# Pairing with a strand edge: a minibinder for a bacterial DUF5678 protein

The edge of a β-strand offers backbone hydrogen bonds, but water can supply those too. A binder needs side chains that fit the surrounding surface, covering its greasy patches while accommodating its charges. That is the problem posed by this bacterial DUF5678 domain-containing protein, where leucine, isoleucine and phenylalanine lie near acidic and basic residues.

All structures and outcomes here are computed, and none has been tested experimentally.

The target, which may be one domain of the full protein: MKAIDMTPIIKKYPGYFVALSYDRKEVLGKGHTPEEALEEANKKGYKDPILTKIPNENRSYLLCSRLNSHT

The starting design, an 87-residue minibinder: SLPPGQFLMAGMVQDKDGETYRYALYFDEELPSGNLLLKLFVADEKVKNYEIDESQALEITYILVPPGTSREEIRRKAEKTARKLIN

Predicted structure:
């Protein structure tokens, strides 16, 4: 399972849906709705990006950790 | 409409090395477009299907489906998406 550093994306896009490349290094689209994010990616030629929801709060720090059971 | 957080389905997928992972799919919301947003969790094989949540997930992603998408098609999309996440 590949670890993902989401910190830069979380800082840029709080509260957005984002469409990511398969290696998760690039934001291919963003929007307040999933359709907006996917549409932006589709316009760039990416048909099946990874769709994620960026939280407004500190919940995202758990996704940046390798330890899901972190206390 | 379905209640937020409603469990829809779960299953297992294997990565390129043959390691098995579980996925669980939940209803997240109905969008103004009429599309359904589904939340997909992927976790270790040992996590039980009905207990996967954010604290146990290795990966969390979303799947968007039109209204009327069949259960079989939703399962195929969930498995395809889960395989992409673990590979």
């Amino acid at each position: 399972m590949k670890a993902i550093d989401m910190t830069p994306i979380i800082k840029k896009y709080p509260g957005y849906f984002v469409a990511l490349s398969y290696d998760r290094k690039e934001v291919l689209g963003k929007g307040h709705t999933p359709e907006e994010a996917l549409e932006e990616a589709n316009k760039k030629g990416y048909k099946d990006p990874i769709l994620t929801k960026i939280p407004n709060e500190n919940r995202s720090y758990l996704l940046c950790s390798r330890l899901n059971s972190h206390t | 409409s379905l209640p937020p957080g409603q469990f829809l389905m779960a299953g297992m997928v294997q990565d390129k090395d043959g390691e098995t992972y579980r996925y669980a799919l939940y209803f997240d919301e109905e969008l103004p477009s009429g599309n359904l947003l589904l939340k997909l969790f992927v976790a270790d094989e040992k996590v039980k299907n009905y207990e996967i949540d954010e604290s146990q997930a290795l990966e969390i992603t979303y799947i968007l489906v039109p209204p009327g998408t069949s259960r079989e098609e939703i399962r195929r999309k969930a498995e395809k998406t889960a395989r992409k996440l673990i590979n």

In the starting model, the binder's fourth strand pairs with the target backbone through a hydrogen bond from Y62 to target L51. On one side, binder L31, L37 and L64 gather around P34, in a target helix. On the other, the binder's helix brings K84 and L85 to target Y22, R24, D48 and I50. Each variant is made from the current lead, initially this design, and compared with it.

## L64→H

The model suggests that L64→H leaves affinity far lower than before. Binder L64, on the fourth strand, rests against P34, E35 and L38 of the target helix. With histidine there, the complex cannot be modelled reliably. A flat, polar ring is probably a poor substitute for leucine on this largely nonpolar patch.

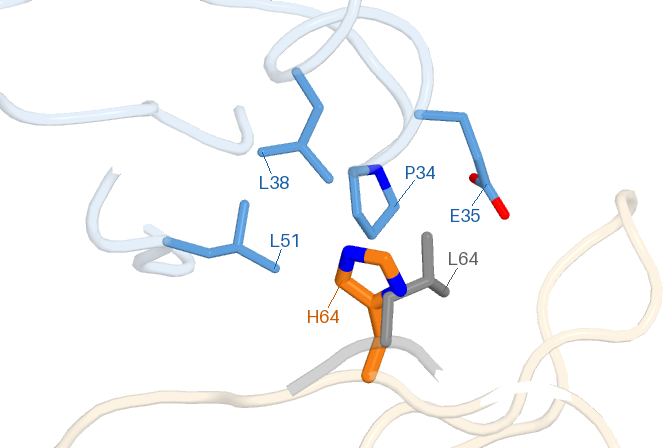
Binder L64→H near target P34, E35, L38 and L51, with the old side chain gray, the new one orange and target residues blue. Dashes in these pictures mark polar contacts in a single prediction; only those that persist from model to model count as bonds in the text.

## Y21→R, A57→W and L58→F

For Y21→R, A57→W and L58→F together, predicted affinity stays about level. Binder Y21, on the second strand, only grazes target M1, and arginine finds no lasting partner. Loop position 57 makes no steady contact with either side chain. On the fourth strand, L58 lies against M1, whereas phenylalanine brushes target residues 64 to 67. The binder shifts and loses its D28 salt bridge to target K53, apparently at little net cost. The lead is unchanged.

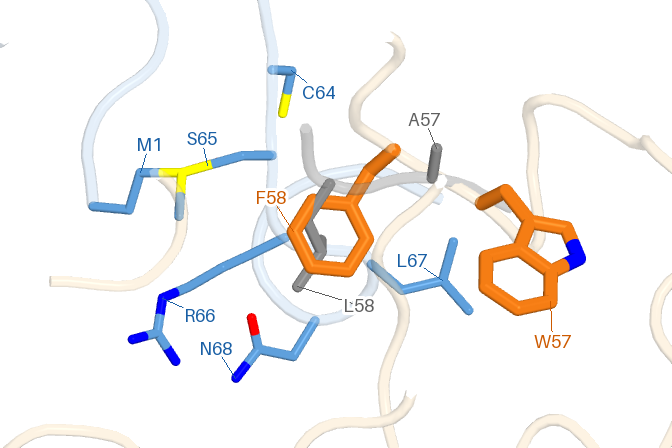
Binder L58→F and A57→W, with target M1 and C64 through N68.

## L64→N

L64→N is likely a major setback. Leucine's contacts with target P34, E35 and L38 again give way to an uncertain binding arrangement. Asparagine is close to leucine in shape but ends in a polar amide. Together with the histidine result, this suggests that the position needs hydrophobic character.

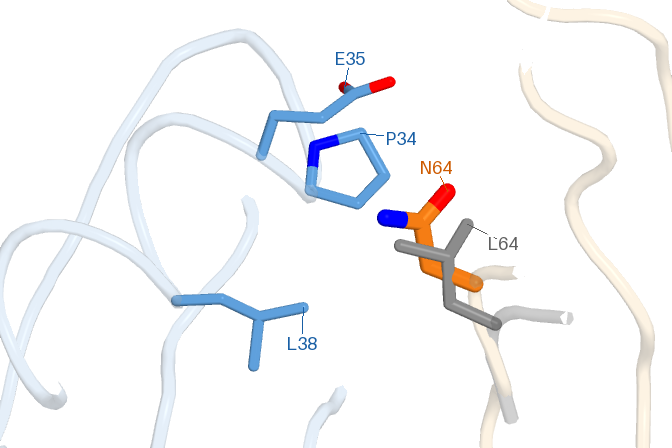
Binder L64→N beside target P34, E35 and L38.

## L37→Y, L64→N and I86→W

The model suggests that L37→Y, L64→N and I86→W leave affinity far below the lead's. Binder L37, on the third strand, normally sits against target F17 and P34, while helix residue I86 has no steady contact. The variant cannot be placed with confidence. Since L64→N does similar harm alone, we learn little about the added aromatics.

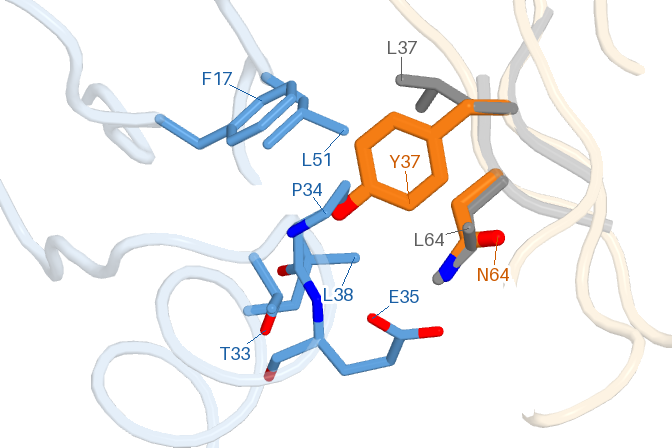
Binder L37→Y and L64→N, laid onto the earlier design's pose, with target F17, T33, P34, E35, L38 and L51.

## Y21→W

With Y21→W, computed affinity is essentially unchanged. Tryptophan's larger ring settles against target M1, which tyrosine only skims. Aromatic rings suit methionine, but a chain terminus is often mobile, so covering it may earn little. The edit is not kept.

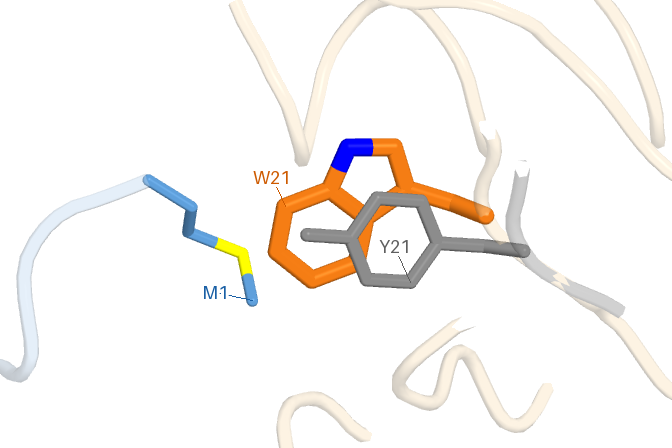
Binder Y21→W next to target M1.

## L31→G and L85→V

The pair L31→G and L85→V is likely a wash. Glycine gives up the second strand's contact with target P34, and the hydrogen bond from binder S33 to target E35 disappears too. In the helix, valine preserves both leucine's contact with target I50 and its backbone hydrogen bond to target R24. The lost contacts appear dispensable here, and the starting design remains the lead.

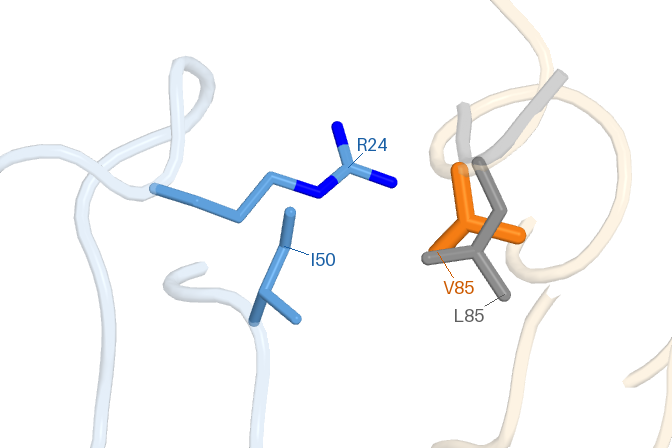
Binder L85→V with target R24 and I50.

## T61→V

The model suggests that T61→V raises affinity. On the fourth strand, threonine hydrogen-bonds to the backbone of target L51, while valine leans against target I50 instead. Swapping a hydroxyl for a methyl keeps the branched shape that strands favor, and plausibly gives isoleucine a better neighbor. Elsewhere, binder Y21 gains a hydrogen bond to the target M1 backbone, and the D28 salt bridge to target K53 goes. This variant becomes the current lead.

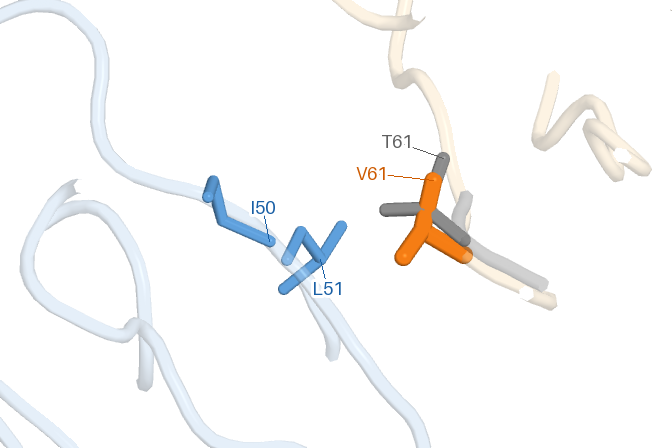
Binder T61→V alongside target I50 and L51.

## Y21→F, S33→P and L85→Y

For Y21→F, S33→P and L85→Y, predicted affinity falls sharply, and no dependable complex emerges. Phenylalanine lacks the hydroxyl that Y21 offers the target M1 backbone. Proline cannot make loop residue S33's hydrogen bond to target E35, and it restricts the backbone. Tyrosine may be too bulky where L85 meets target I50. Any of these could contribute.

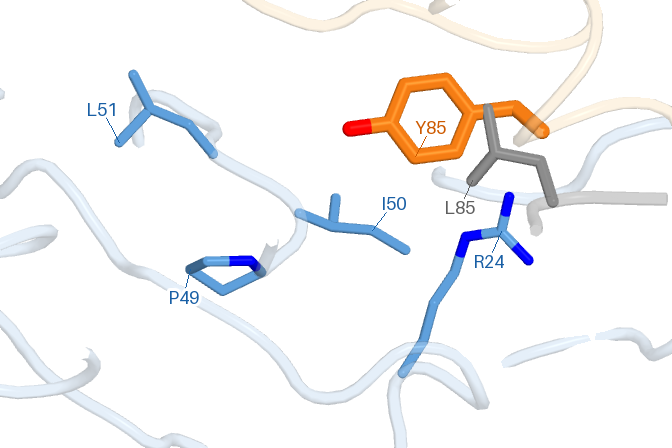
Binder L85→Y near target R24, P49, I50 and L51.

## S33→N and L58→K

Combining S33→N with L58→K is likely a setback. Asparagine still hydrogen-bonds to target E35, and lysine still lies against target M1, as leucine does. The partners are the same, so the contacts do not explain the decline. Neither edit is kept.

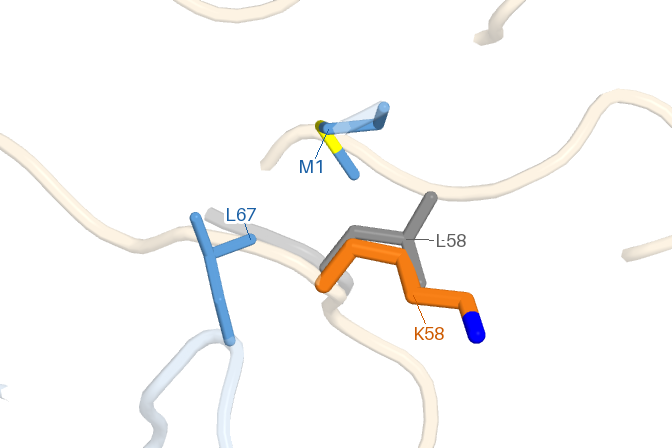
Binder L58→K with target M1 and L67.

## N35→Q and V61→L

The model suggests that N35→Q and V61→L lower affinity. Both lengthen a side chain by one carbon, yet both loosen its contact. On the third strand, glutamine only brushes target E35, to which asparagine hydrogen-bonds. Leucine skims target I50 and L51 without valine's close fit.

Binder L85 also trades target I50 for M1, Y62 reaches target F17, and I60 gains a backbone hydrogen bond to target T52. These additions apparently fail to compensate, and the lead stands.

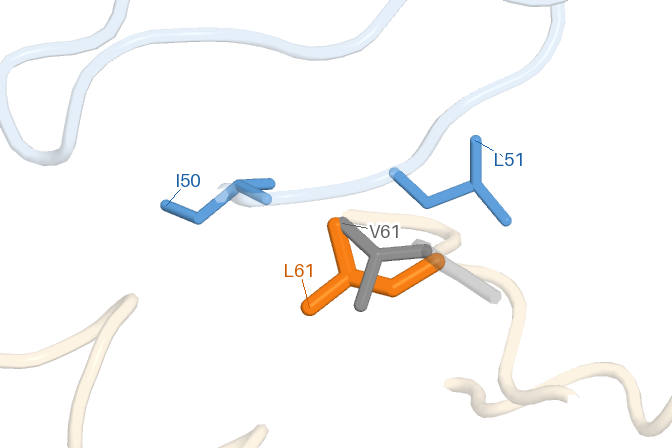
Binder V61→L beside target I50 and L51.

## N35→H and L37→M

With N35→H and L37→M, expected affinity drops steeply, and the binder's placement becomes uncertain. In the lead, these third-strand residues hydrogen-bond to target E35 and cover target F17 and P34, respectively. Histidine changes the hydrogen-bond geometry, and methionine is more flexible than leucine. Shape may matter as much as polarity here, though the two effects cannot be separated.

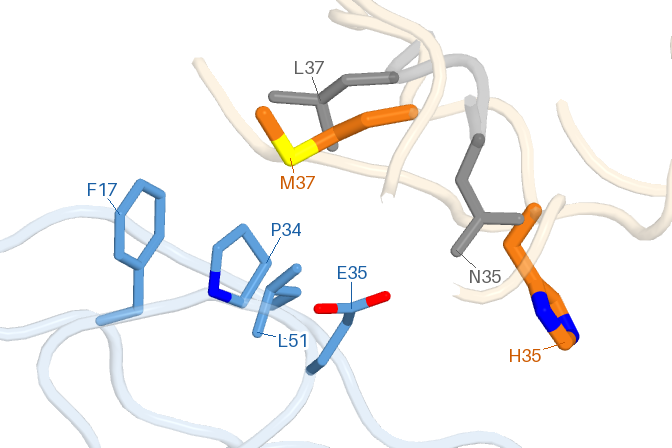
Binder L37→M and N35→H with target F17, P34, E35 and L51.

## Y62→V and T81→K

Pairing Y62→V with T81→K is likely an improvement. Valine keeps the backbone pairing and side-chain contact with target L51, but gives up tyrosine's reach to target T52 and K53. In the binder helix, T81 has no steady partner. Lysine extends to form a salt bridge with target D48 and hydrogen bonds with target Y22 and the P49 backbone.

A long, positive side chain suits that acidic loop, although valine's strand preference could also help. Binder Y21 loses target M1 and L64 loses target L38, yet the variant becomes the current lead, carrying both edits.

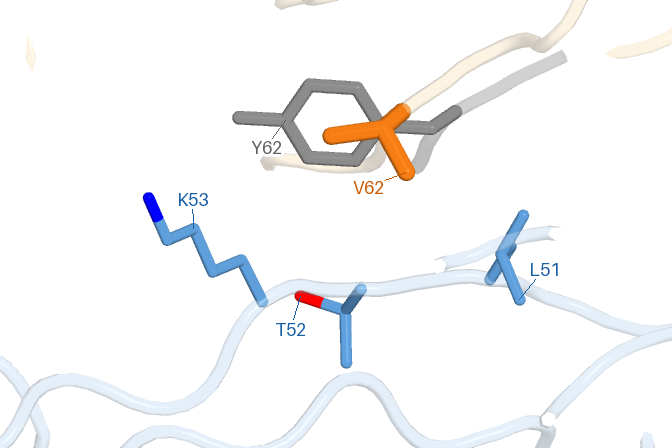
Binder Y62→V against target L51, T52 and K53.

## L37→I, E54→A and K81→L

The model suggests that L37→I, E54→A and K81→L leave affinity lower than before. Isoleucine still covers target F17 and P34, and loop position 54 has no steady contact before or after. Leucine at 81 loses lysine's links to target Y22, D48 and P49, the most visible candidate for the decline. The binder also shifts, bringing L31 against target E35 and giving I60 a backbone hydrogen bond to target T52. The lead stays.

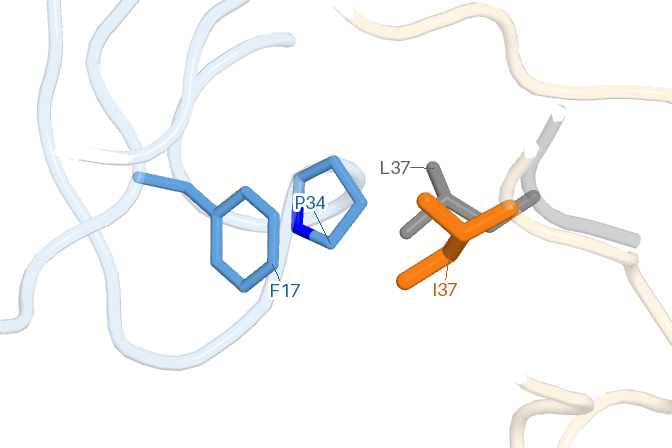
Binder L37→I with target F17 and P34.

## V62→I and L85→N

For V62→I and L85→N, predicted affinity declines. Isoleucine keeps valine's interactions with target L51 and adds target F17 and T52. Asparagine retains the backbone hydrogen bond to target R24 but loses leucine's contact with target I50.

As the binder moves, I60 bonds to target T52, L64 meets target L51, and K81 lets go of target Y22. Putting a polar group near I50 may outweigh the added packing, but neither edit is tested alone, and neither is kept.

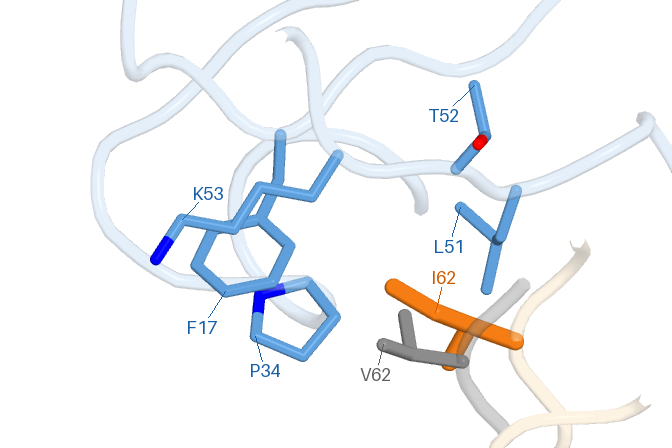
Binder V62→I among target F17, P34, L51, T52 and K53.

## S33→K and E59→A

The combination of S33→K and E59→A is likely a large step backward. Despite its complementary charge, lysine only grazes target E35, where serine makes a hydrogen bond. On the fourth strand, alanine gives up E59's salt bridge to target R24 and merely skims target M1. The binder shifts too, so the cost cannot be assigned to either lost interaction.

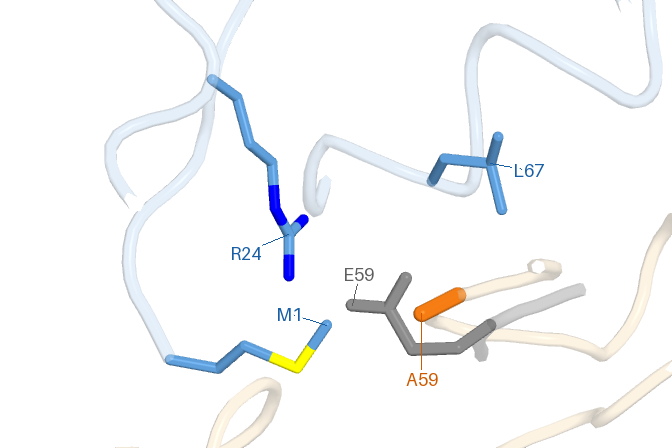
Binder E59→A near target M1, R24 and L67.

## P3→I, E59→S and K84→I

The model suggests that P3→I, E59→S and K84→I raise affinity. Loop position 3 has no steady contact either way. Serine only brushes target M1 and R24, so E59's salt bridge appears not to be essential. In the helix, isoleucine gives up K84's salt bridge to target D48, keeps its contact with target Y22 and adds target I50.

The binder resettles, and K80 now pairs with D48. Binder Y21 regains target M1 and I60 bonds to target T52, while L85 leaves I50 and K81 loses its hydrogen bonds to Y22 and P49. The helix plausibly benefits from dividing the work, with isoleucine on the nonpolar surface and lysines at the acid. All three edits enter the lead, sharing the credit.

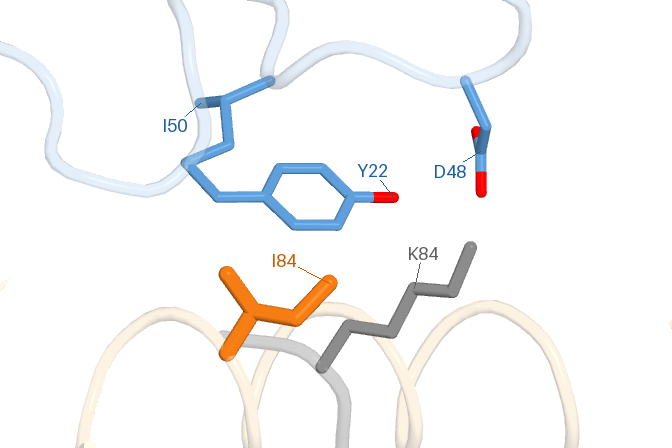
Binder K84→I with target Y22, D48 and I50.

## The final design

The best design carries P3→I, E59→S, T61→V, Y62→V, T81→K and K84→I. It is predicted to bind far better than the start, with a confidently modelled interface.

Its sequence: SLIPGQFLMAGMVQDKDGETYRYALYFDEELPSGNLLLKLFVADEKVKNYEIDESQALSIVVILVPPGTSREEIRRKAEKKARILIN

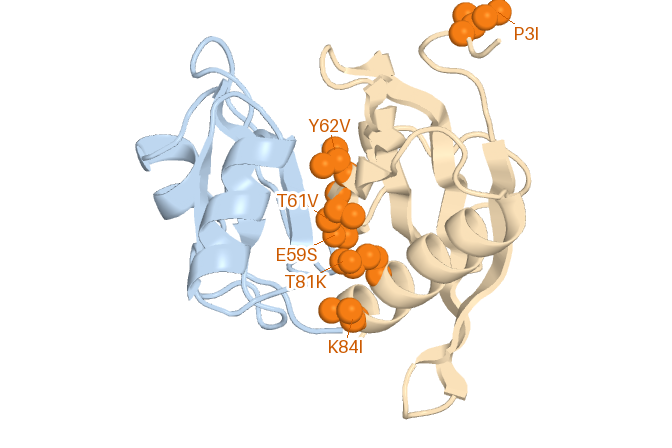
The final complex, with the target pale blue, the binder pale orange and side chains that differ from the start as orange spheres.

## What this target wants

The predictions favor a binder strand whose backbone bonds to target L51 and T52, through positions 62 and 60, with compact, branched side chains alongside. Valine at 61, facing target I50, is the only gain traced to a single edit. Valine also serves at 62.

Around target F17 and P34, they favor leucines at binder 37 and 64, with short hydrogen-bonding residues, S33 and N35, facing target E35. The evidence is strongest at 64; the other positions are only changed alongside further edits.

Along the binder helix, they favor lysines at 80 and 81 for target D48, isoleucine at 84 for target Y22 and I50, and an aliphatic residue at 85, whose backbone bonds to target R24.

Above all, the predictions argue against polar replacements at 64 and, more tentatively, against longer side chains at 33, 35 and 61. Extra bulk against target M1 brings no predicted gain, and the salt bridges to target R24 and K53 appear expendable.